The starting design is a 63-residue minibinder that lays two helices against its target, a host attachment protein from a Deltaproteobacteria bacterium. Every structure and binding outcome here is computed, and none has been measured.

Target: MEKNIGLWVDHSKAYLVTLKAKSETRTRFDAEIDSERTASYGSADRSPEKKVERRRINQLKEWYSELIKAISSADRIYIFGPGKAKNELLIAIEEDEAIASKVVGVEAADAMTENQMAARVRSFYGKEDSMTVPAYRRPPGA

Starting binder: SRLDDERRAIQRARARARYLYRQFREDRGGDPEMARVFHRLFRRLLLILSRMEDEYIRRARAQ

The two are predicted to dock like this:
Amino acid sequence: MEKNIGLWVDHSKAYLVTLKAKSETRTRFDAEIDSERTASYGSADRSPEKKVERRRINQLKEWYSELIKAISSADRIYIFGPGKAKNELLIAIEEDEAIASKVVGVEAADAMTENQMAARVRSFYGKEDSMTVPAYRRPPGA
Amino acid sequence: SRLDDERRAIQRARARARYLYRQFREDRGGDPEMARVFHRLFRRLLLILSRMEDEYIRRARAQ
Repeated sequence: MEKNIGLWVDHSKAYLVTLKAKSETRTRFDAEIDSERTASYGSADRSPEKKVERRRINQLKEWYSELIKAISSADRIYIFGPGKAKNELLIAIEEDEAIASKVVGVEAADAMTENQMAARVRSFYGKEDSMTVPAYRRPPGA
Repeated sequence: SRLDDERRAIQRARARARYLYRQFREDRGGDPEMARVFHRLFRRLLLILSRMEDEYIRRARAQ
């Protein structure tokens, strides 16, 4: 049975909808990422902001690694969400061609309820599966 | 509106890209290396369109 997933993602949480046959499951992930600090320091050579930013970068890498592991068994992958996290995740996925080859969509979306996320995923794959490619067969004698 | 037209154009481009990708995937006689290259180009197009959609949304909210 084909395993189709949709992942709503931002920098604080993700919501995984898994469609397999007529079954639907939903899984929530919560990120552990420090808040960004915005500071203007006129003269400090030693900057706590650089240490905090390096830790945040590492936390984001671990966040995307966790999500990649969660979606690694899918046959098709649809990613959506607000802001940059969906795009950053796609870039991280590119490091593993086996997973990357399963990506079929990446779309912007605002915040939404879990029921709306599931409906969006069902709608996406419903449209994808109803997209009829005219039966182009190989020419005879090719 | 113009913003609605632009977003619909992005959605049409995305749908067409998916259509062409599916057609190549169904052609199992293709060169495997070219299939990998084509799918990578498809993913790059998805990223570009996603960023364009984000940018249009930001502009719509600024008005």

Residues belong to the binder unless marked as the target's. On the first helix, Arg14 and Arg18 form salt bridges with target Glu107, Arg18 also reaches target Glu128, and Tyr19 and Arg22 meet the stretch around target Met131. On the second, Phe42, Leu46 and Ser50 follow the target from Val104 to Val106, while Arg40 and Arg43 face an acidic helix bearing target Glu94 and Glu97. Farther along, Asp54 pairs with target Lys86 and Arg61 with target Asp110.

Each variant is compared with the template, the best design so far, which is initially this one.

Do p.Leu46Phe, p.Glu53Asn and p.Arg61Asn together reduce binding to the target?

Prediction: Yes, greatly. In the template, Leu46 rests against target Gly105 and Val106, Glu53 hydrogen-bonds to the backbone of target Ala108, and Arg61 pairs with target Asp110. The variant cannot be placed reliably, so its contacts are unknown. A ring may crowd the strand, and asparagine cannot form a salt bridge, but these effects cannot be separated.

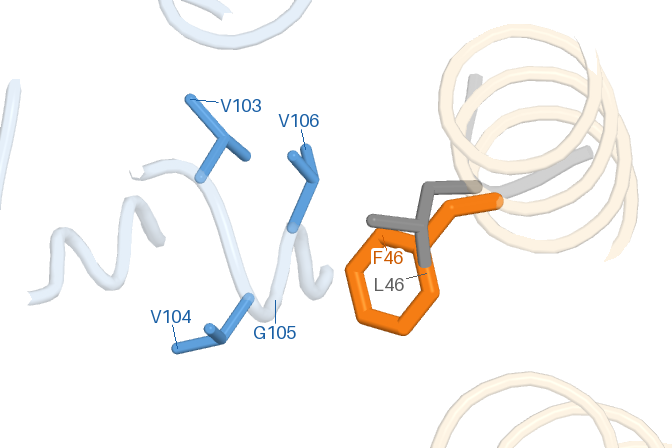
The p.Leu46Phe mutation, overlaid on the template's pose near target Gly105 and Val106, with the old side chain gray, the new one orange and target residues blue. These views use one predicted model apiece and draw its polar contacts as dashes; the text counts only contacts that most of the models share.

Would I regret ordering p.Arg14Gln with p.Phe42His, as far as binding goes?

Prediction: Probably, since binding gets worse. Arg14 loses its salt bridge to target Glu107, and the more polar ring at 42 leaves target Val104. The binder adopts a different pose, with both new residues only grazing target Leu90, and His42 also target Glu94.

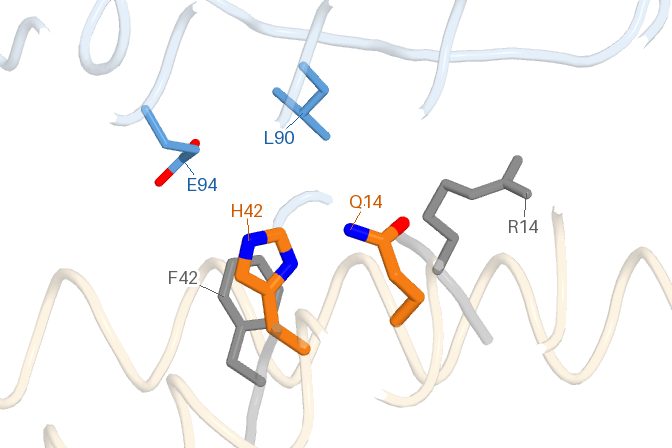
The p.Arg14Gln and p.Phe42His mutations near target Leu90 and Glu94, with the template overlaid on the new pose.

Is the variant with p.Phe42Trp and p.Arg43Glu the better binder?

Prediction: No, it is far worse. No dependable pose emerges. Glutamate puts a negative charge where Arg43 pairs with target Glu94 and Glu97, so repulsion is plausible, though the larger ring beside target Val104 may also contribute.

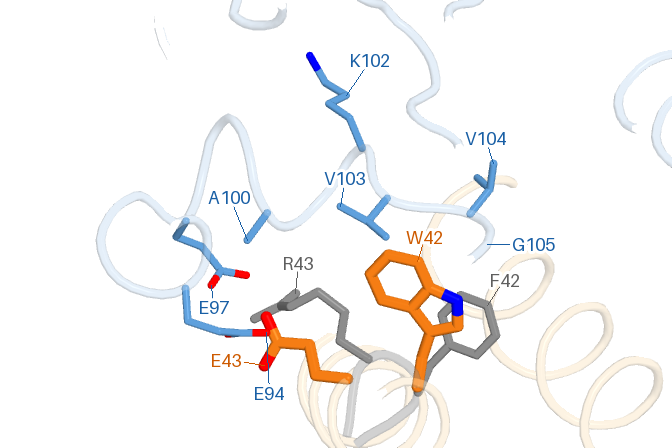
The p.Phe42Trp and p.Arg43Glu mutations, overlaid on the template's pose near target Glu94, Glu97 and Val104.

Do p.Tyr19Leu and p.Arg43Trp weaken binding?

Prediction: Yes, they do. Trp43 spreads over target Leu90, Ile93, Glu94, Ala100 and Val103 but gives up arginine's salt bridges. Leu19 keeps target Met131 while losing target Val133 and Pro134, and Arg22 lets go of target Met131. Broader contact at 43 apparently cannot make up for these losses.

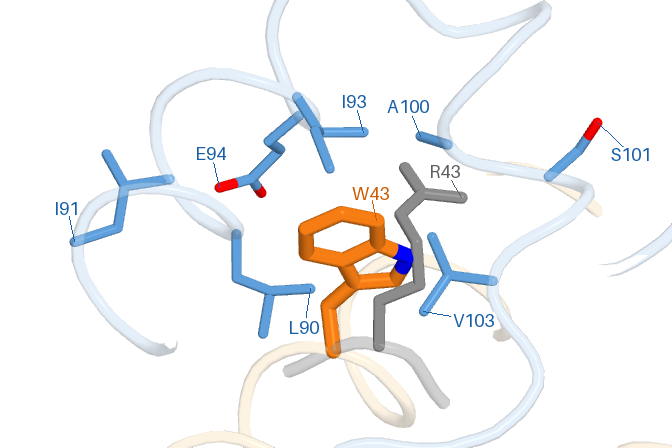
The p.Arg43Trp mutation among target Leu90, Ile93, Glu94, Ala100 and Val103.

Is p.Arg14Tyr with p.Leu46Phe an order I would regret?

Prediction: Probably, because binding is much weaker. The complex has no trustworthy arrangement. Tyrosine cannot replace the charge facing target Glu107, and phenylalanine again adds bulk beside target Gly105. Leucine may simply fit better against this strand, although its replacement is not tested alone.

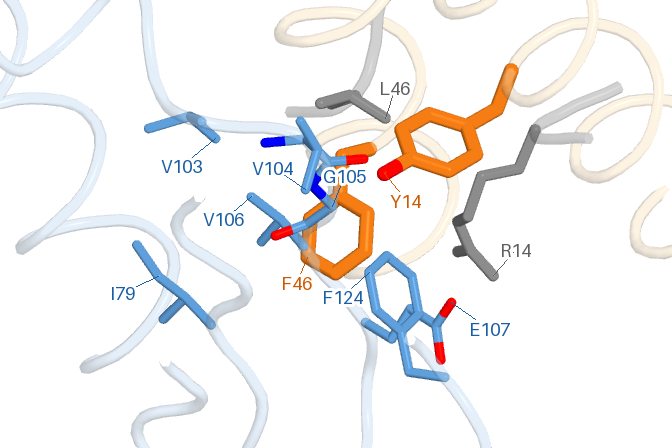
The p.Arg14Tyr and p.Leu46Phe mutations, overlaid on the template's pose near target Gly105, Val106 and Glu107.

Does the variant carrying p.Arg7Glu and p.Arg43Leu bind better?

Prediction: No, it binds worse. Position 7 makes no lasting contact either way. Leu43 lies against target Glu94, Ala100 and Val103 without salt bridges. Arg44 steps in to pair with target Glu94, but His39 loses its hydrogen bond to the backbone of target Ser101. Taken with the glutamate and tryptophan variants, this suggests that positive charge matters at 43.

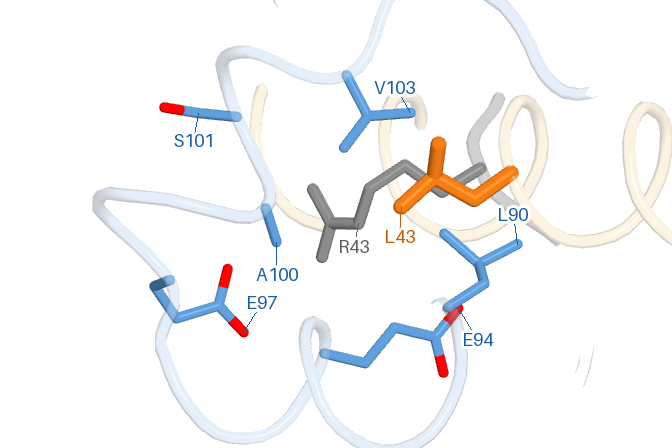
The p.Arg43Leu mutation near target Glu94, Glu97, Ala100 and Val103.

Do p.Arg14Gln and p.Tyr19Gly reduce binding?

Prediction: Yes, sharply. Glycine removes the ring that covers target Met131, Val133 and Pro134, and it may also loosen the helix. The pose shifts, Gln14 leaves target Glu107 to brush target Asn87, and Arg22 loses its backbone hydrogen bonds to target Glu128 and Met131.

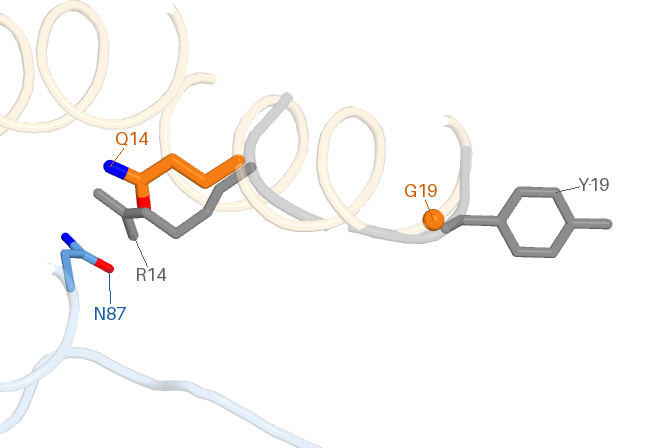
The p.Arg14Gln and p.Tyr19Gly mutations, with target Asn87 drawn and the template overlaid on the new pose.

Would I be sorry to have ordered p.Arg40Gln with p.Glu53Arg?

Prediction: Probably, as binding falls a long way. The variant's placement is too uncertain to read. Glutamine removes the charge that pairs with target Glu97, while arginine reverses the charge beside target Ala108. Target Arg120 lies nearby and might repel it.

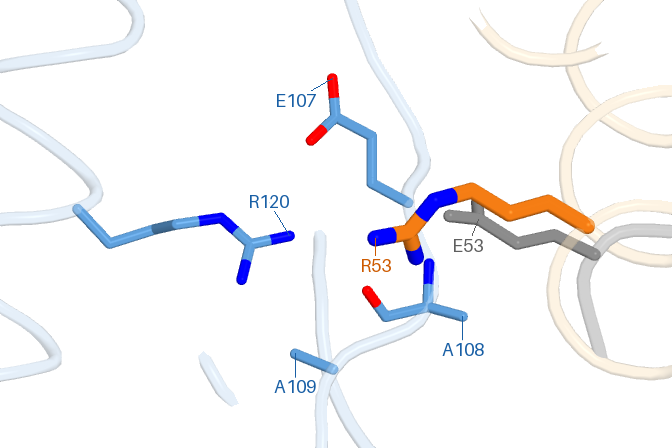
The p.Glu53Arg mutation, overlaid on the template's pose near target Ala108 and Arg120.

Do p.Phe42Ile and p.Ser50Gln make the better binder?

Prediction: No, a much poorer one. The binder finds no convincing position. In the template, little Ser50 sits against target Val106 and hydrogen-bonds to target Asn87, a space glutamine may overfill. Branched isoleucine may also cover target Val104 less well than a flat ring.

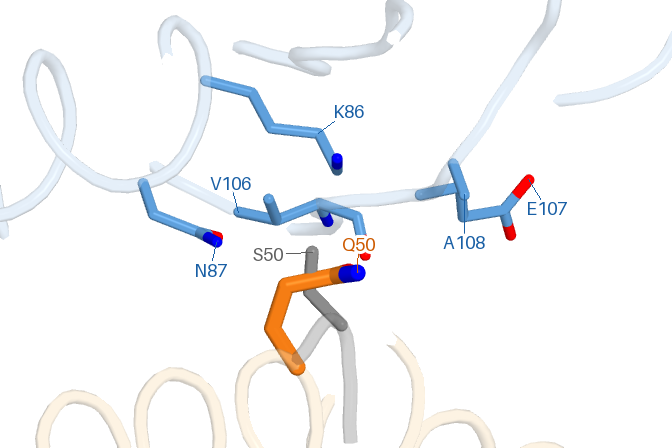
The p.Ser50Gln mutation near target Lys86, Asn87 and Val106.

Does combining p.Leu46Phe with p.Glu53Trp lower binding?

Prediction: Yes, by a wide margin. Again no reliable complex appears. Both mutations add bulk along the target strand from Gly105 to Ala108. Phe46 has now fared badly with different partners, which strengthens the suspicion of crowding without isolating it.

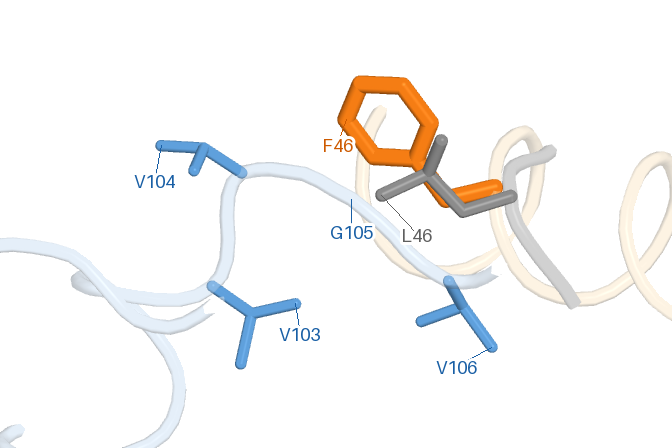
The p.Leu46Phe mutation, overlaid on the template's pose beside target Val103 through Val106.

Would I regret a variant with p.Arg14Trp, p.Tyr19Asp and p.Glu53Gln?

Prediction: Probably, for binding is far worse. Gln53 preserves the backbone hydrogen bond to target Ala108. Trp14 still leans on target Glu107 but forms no salt bridge, and Arg40 loses its pairing with target Glu97. Asp19 scarcely reaches target Met131, and a short, charged side chain seems ill suited to the nonpolar patch that tyrosine covers.

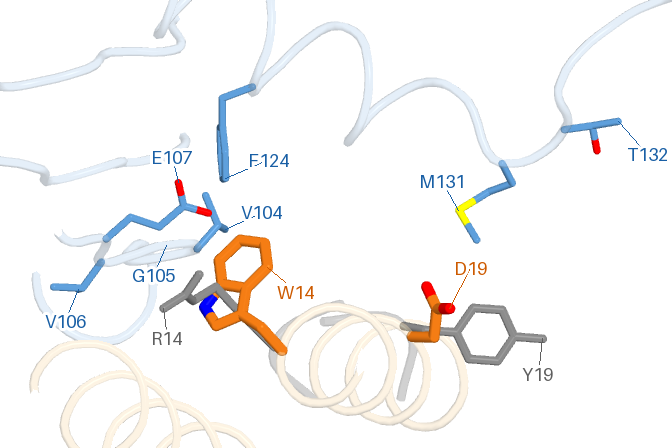
The p.Arg14Trp and p.Tyr19Asp mutations near target Glu107 and Met131.

Is the variant with p.Arg22Leu, p.Arg40His and p.Arg61His the stronger binder?

Prediction: No, it is comparable, and the template stays. Leu22 keeps contact with target Met131 but gives up the backbone hydrogen bonds. The histidines lose the salt bridges to target Glu97 and Asp110, and Arg18 loses its own to target Glu107 while settling against target Glu128. The contacts do not explain this tolerance, though exposed salt bridges often contribute little.

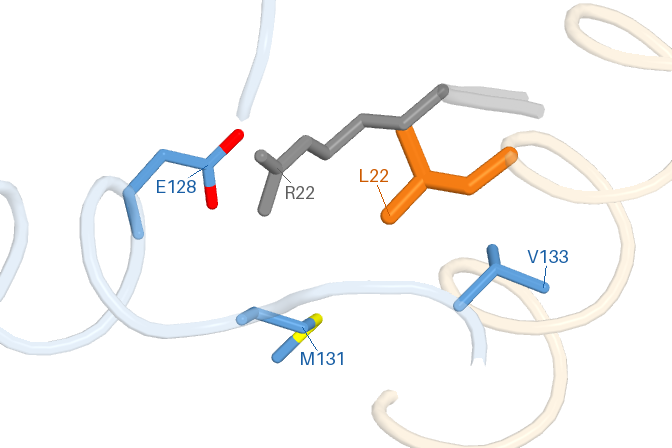
The p.Arg22Leu mutation near target Glu128, Met131 and Val133.

Do p.His39Ser and p.Arg40Lys reduce binding to the target?

Prediction: No, they increase it. Ser39 trades histidine's hydrogen bond to the backbone of target Ser101 for one to target Glu97. Lys40 only skims target Glu94 and Glu97, and Arg43 gains a hydrogen bond to the backbone of target Ala100. A smaller residue at 39 may let the helix settle, though the credit belongs to the pair. This variant becomes the template.

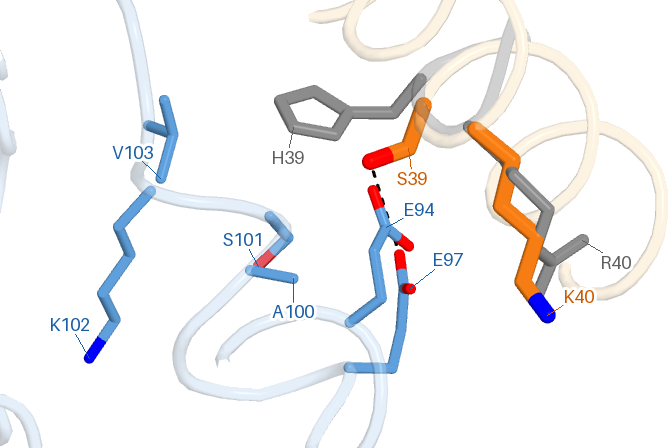
The p.His39Ser and p.Arg40Lys mutations near target Glu94, Glu97, Ala100 and Ser101.

Is p.Phe42His with p.Glu53Gln something I would regret ordering?

Prediction: Probably, since binding declines. Both new residues keep their predecessors' contacts, with target Val104 and Ala108 respectively, and Tyr21 gains contact with target Val104. However, Arg18 loses target Glu107 and Phe124, and Tyr19 loses target Met131. Polar histidine may be a poorer partner for valine, but the link to those distant losses is unclear.

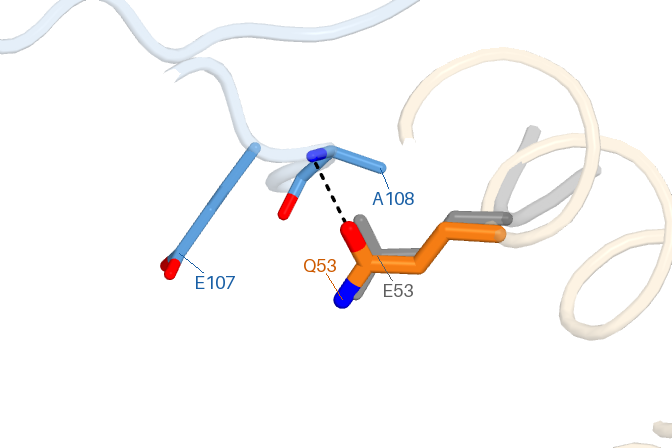
The p.Glu53Gln mutation beside target Glu107 and Ala108.

Is the variant with p.Ser39Tyr and p.Arg61Ala the better binder?

Prediction: No, it is much worse. Its pose cannot be trusted. Tyrosine replaces the small side chain bonded to target Glu97, and alanine removes the charge facing target Asp110. Since an earlier variant tolerates losing that salt bridge, crowding at 39 is the likelier explanation.

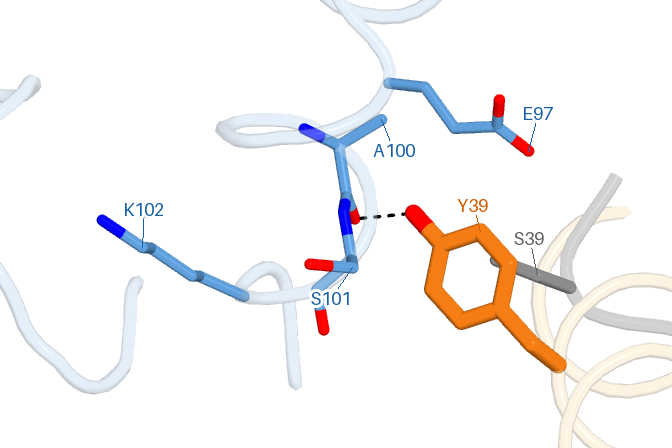
The p.Ser39Tyr mutation near target Glu97, Ala100 and Ser101.

Do p.Arg14Gln, p.Glu26Ala and p.Leu49Ile weaken binding?

Prediction: Yes, severely. Gln14 loses target Glu107 and only grazes target Val106, while Tyr19 loses target Met131. Positions 26 and 49 make no consistent target contact before or after, so any effect of theirs is probably indirect. The contacts leave the size of this drop unexplained.

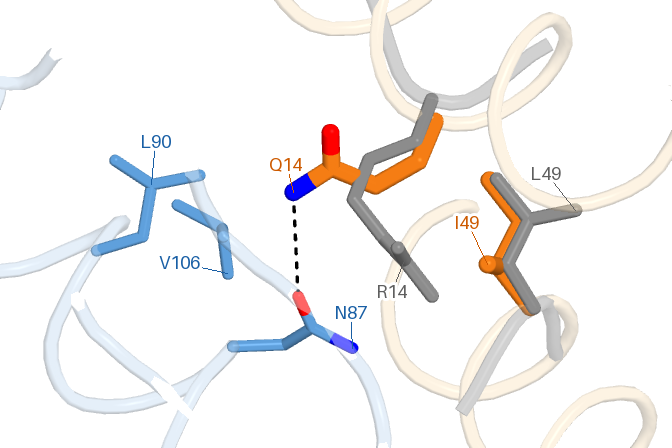
The p.Arg14Gln and p.Leu49Ile mutations near target Asn87, Leu90 and Val106, with the template overlaid on the new pose.

Would I regret ordering p.Arg14Gln with p.Arg51Val?

Prediction: Not really; binding is about the same, and the template stays. Gln14 rests against target Glu107 without a salt bridge, and position 51 remains marginal, just brushing target Asn87. The charge at 14 therefore looks dispensable here, suggesting that accompanying mutations matter in the earlier Gln14 variants.

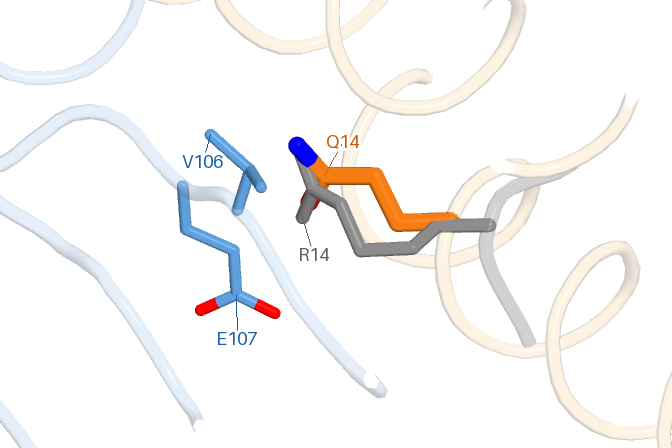
The p.Arg14Gln mutation beside target Val106 and Glu107.

Does the variant with p.Glu26Ala, p.Arg36Ala and p.Glu53Gly bind better?

Prediction: Yes, it does. Ala26 stays clear of the target, Ala36 keeps only a trace of arginine's contact with target Glu97, and Gly53 gives up the hydrogen bond to target Ala108. Meanwhile Ile57 extends its contact to target Ala109 and Asp110, although Arg14 comes near the like charge of target Arg120. Removing bulk may allow a closer fit, but no single mutation can be credited. All three are kept.

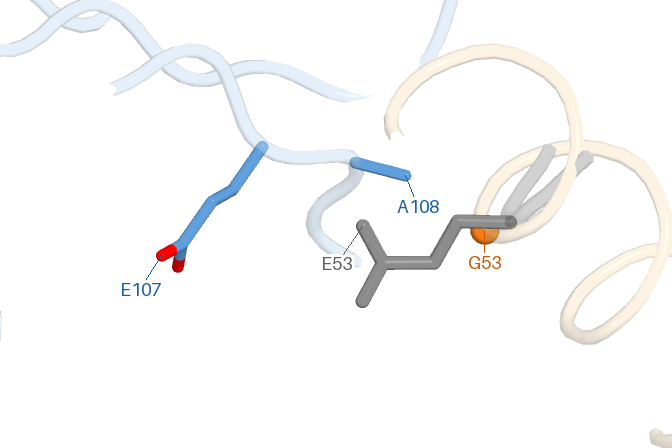
The p.Glu53Gly mutation beside target Glu107 and Ala108.

That variant is the best overall, with predicted binding far better than the start and a confidently modelled interface. It carries p.Glu26Ala, p.Arg36Ala, p.His39Ser, p.Arg40Lys and p.Glu53Gly.

Final binder: SRLDDERRAIQRARARARYLYRQFRADRGGDPEMAAVFSKLFRRLLLILSRMGDEYIRRARAQ

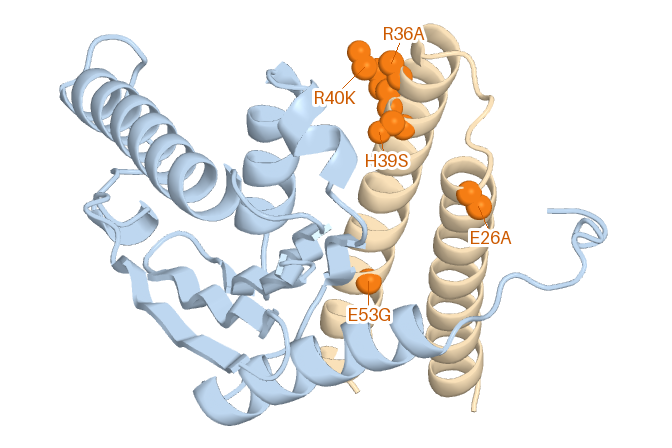
The final complex, with the target pale blue, the binder pale orange and side chains that differ from the start as orange spheres.

What, then, does this target want? The predictions favor a close fit along the target from Val104 to Val106, with phenylalanine at 42, leucine at 46 and a small hydrogen-bonding serine at 50. They favor arginine at 43, facing target Glu94 and Glu97, and tyrosine at 19, covering target Met131 and Pro134. Small residues appear to suit 39 and 53, while individual salt bridges from 14, 40 and 61 seem negotiable. Arg18, Leu47, Asp54 and Ile57 also carry the final interface, but no variant tests them.

Because mutations always come in groups, these preferences are inferences. They point away from bulky replacements at 39, 46, 50 and 53, from giving up Phe42 or Tyr19, and above all from removing or reversing the positive charge at 43.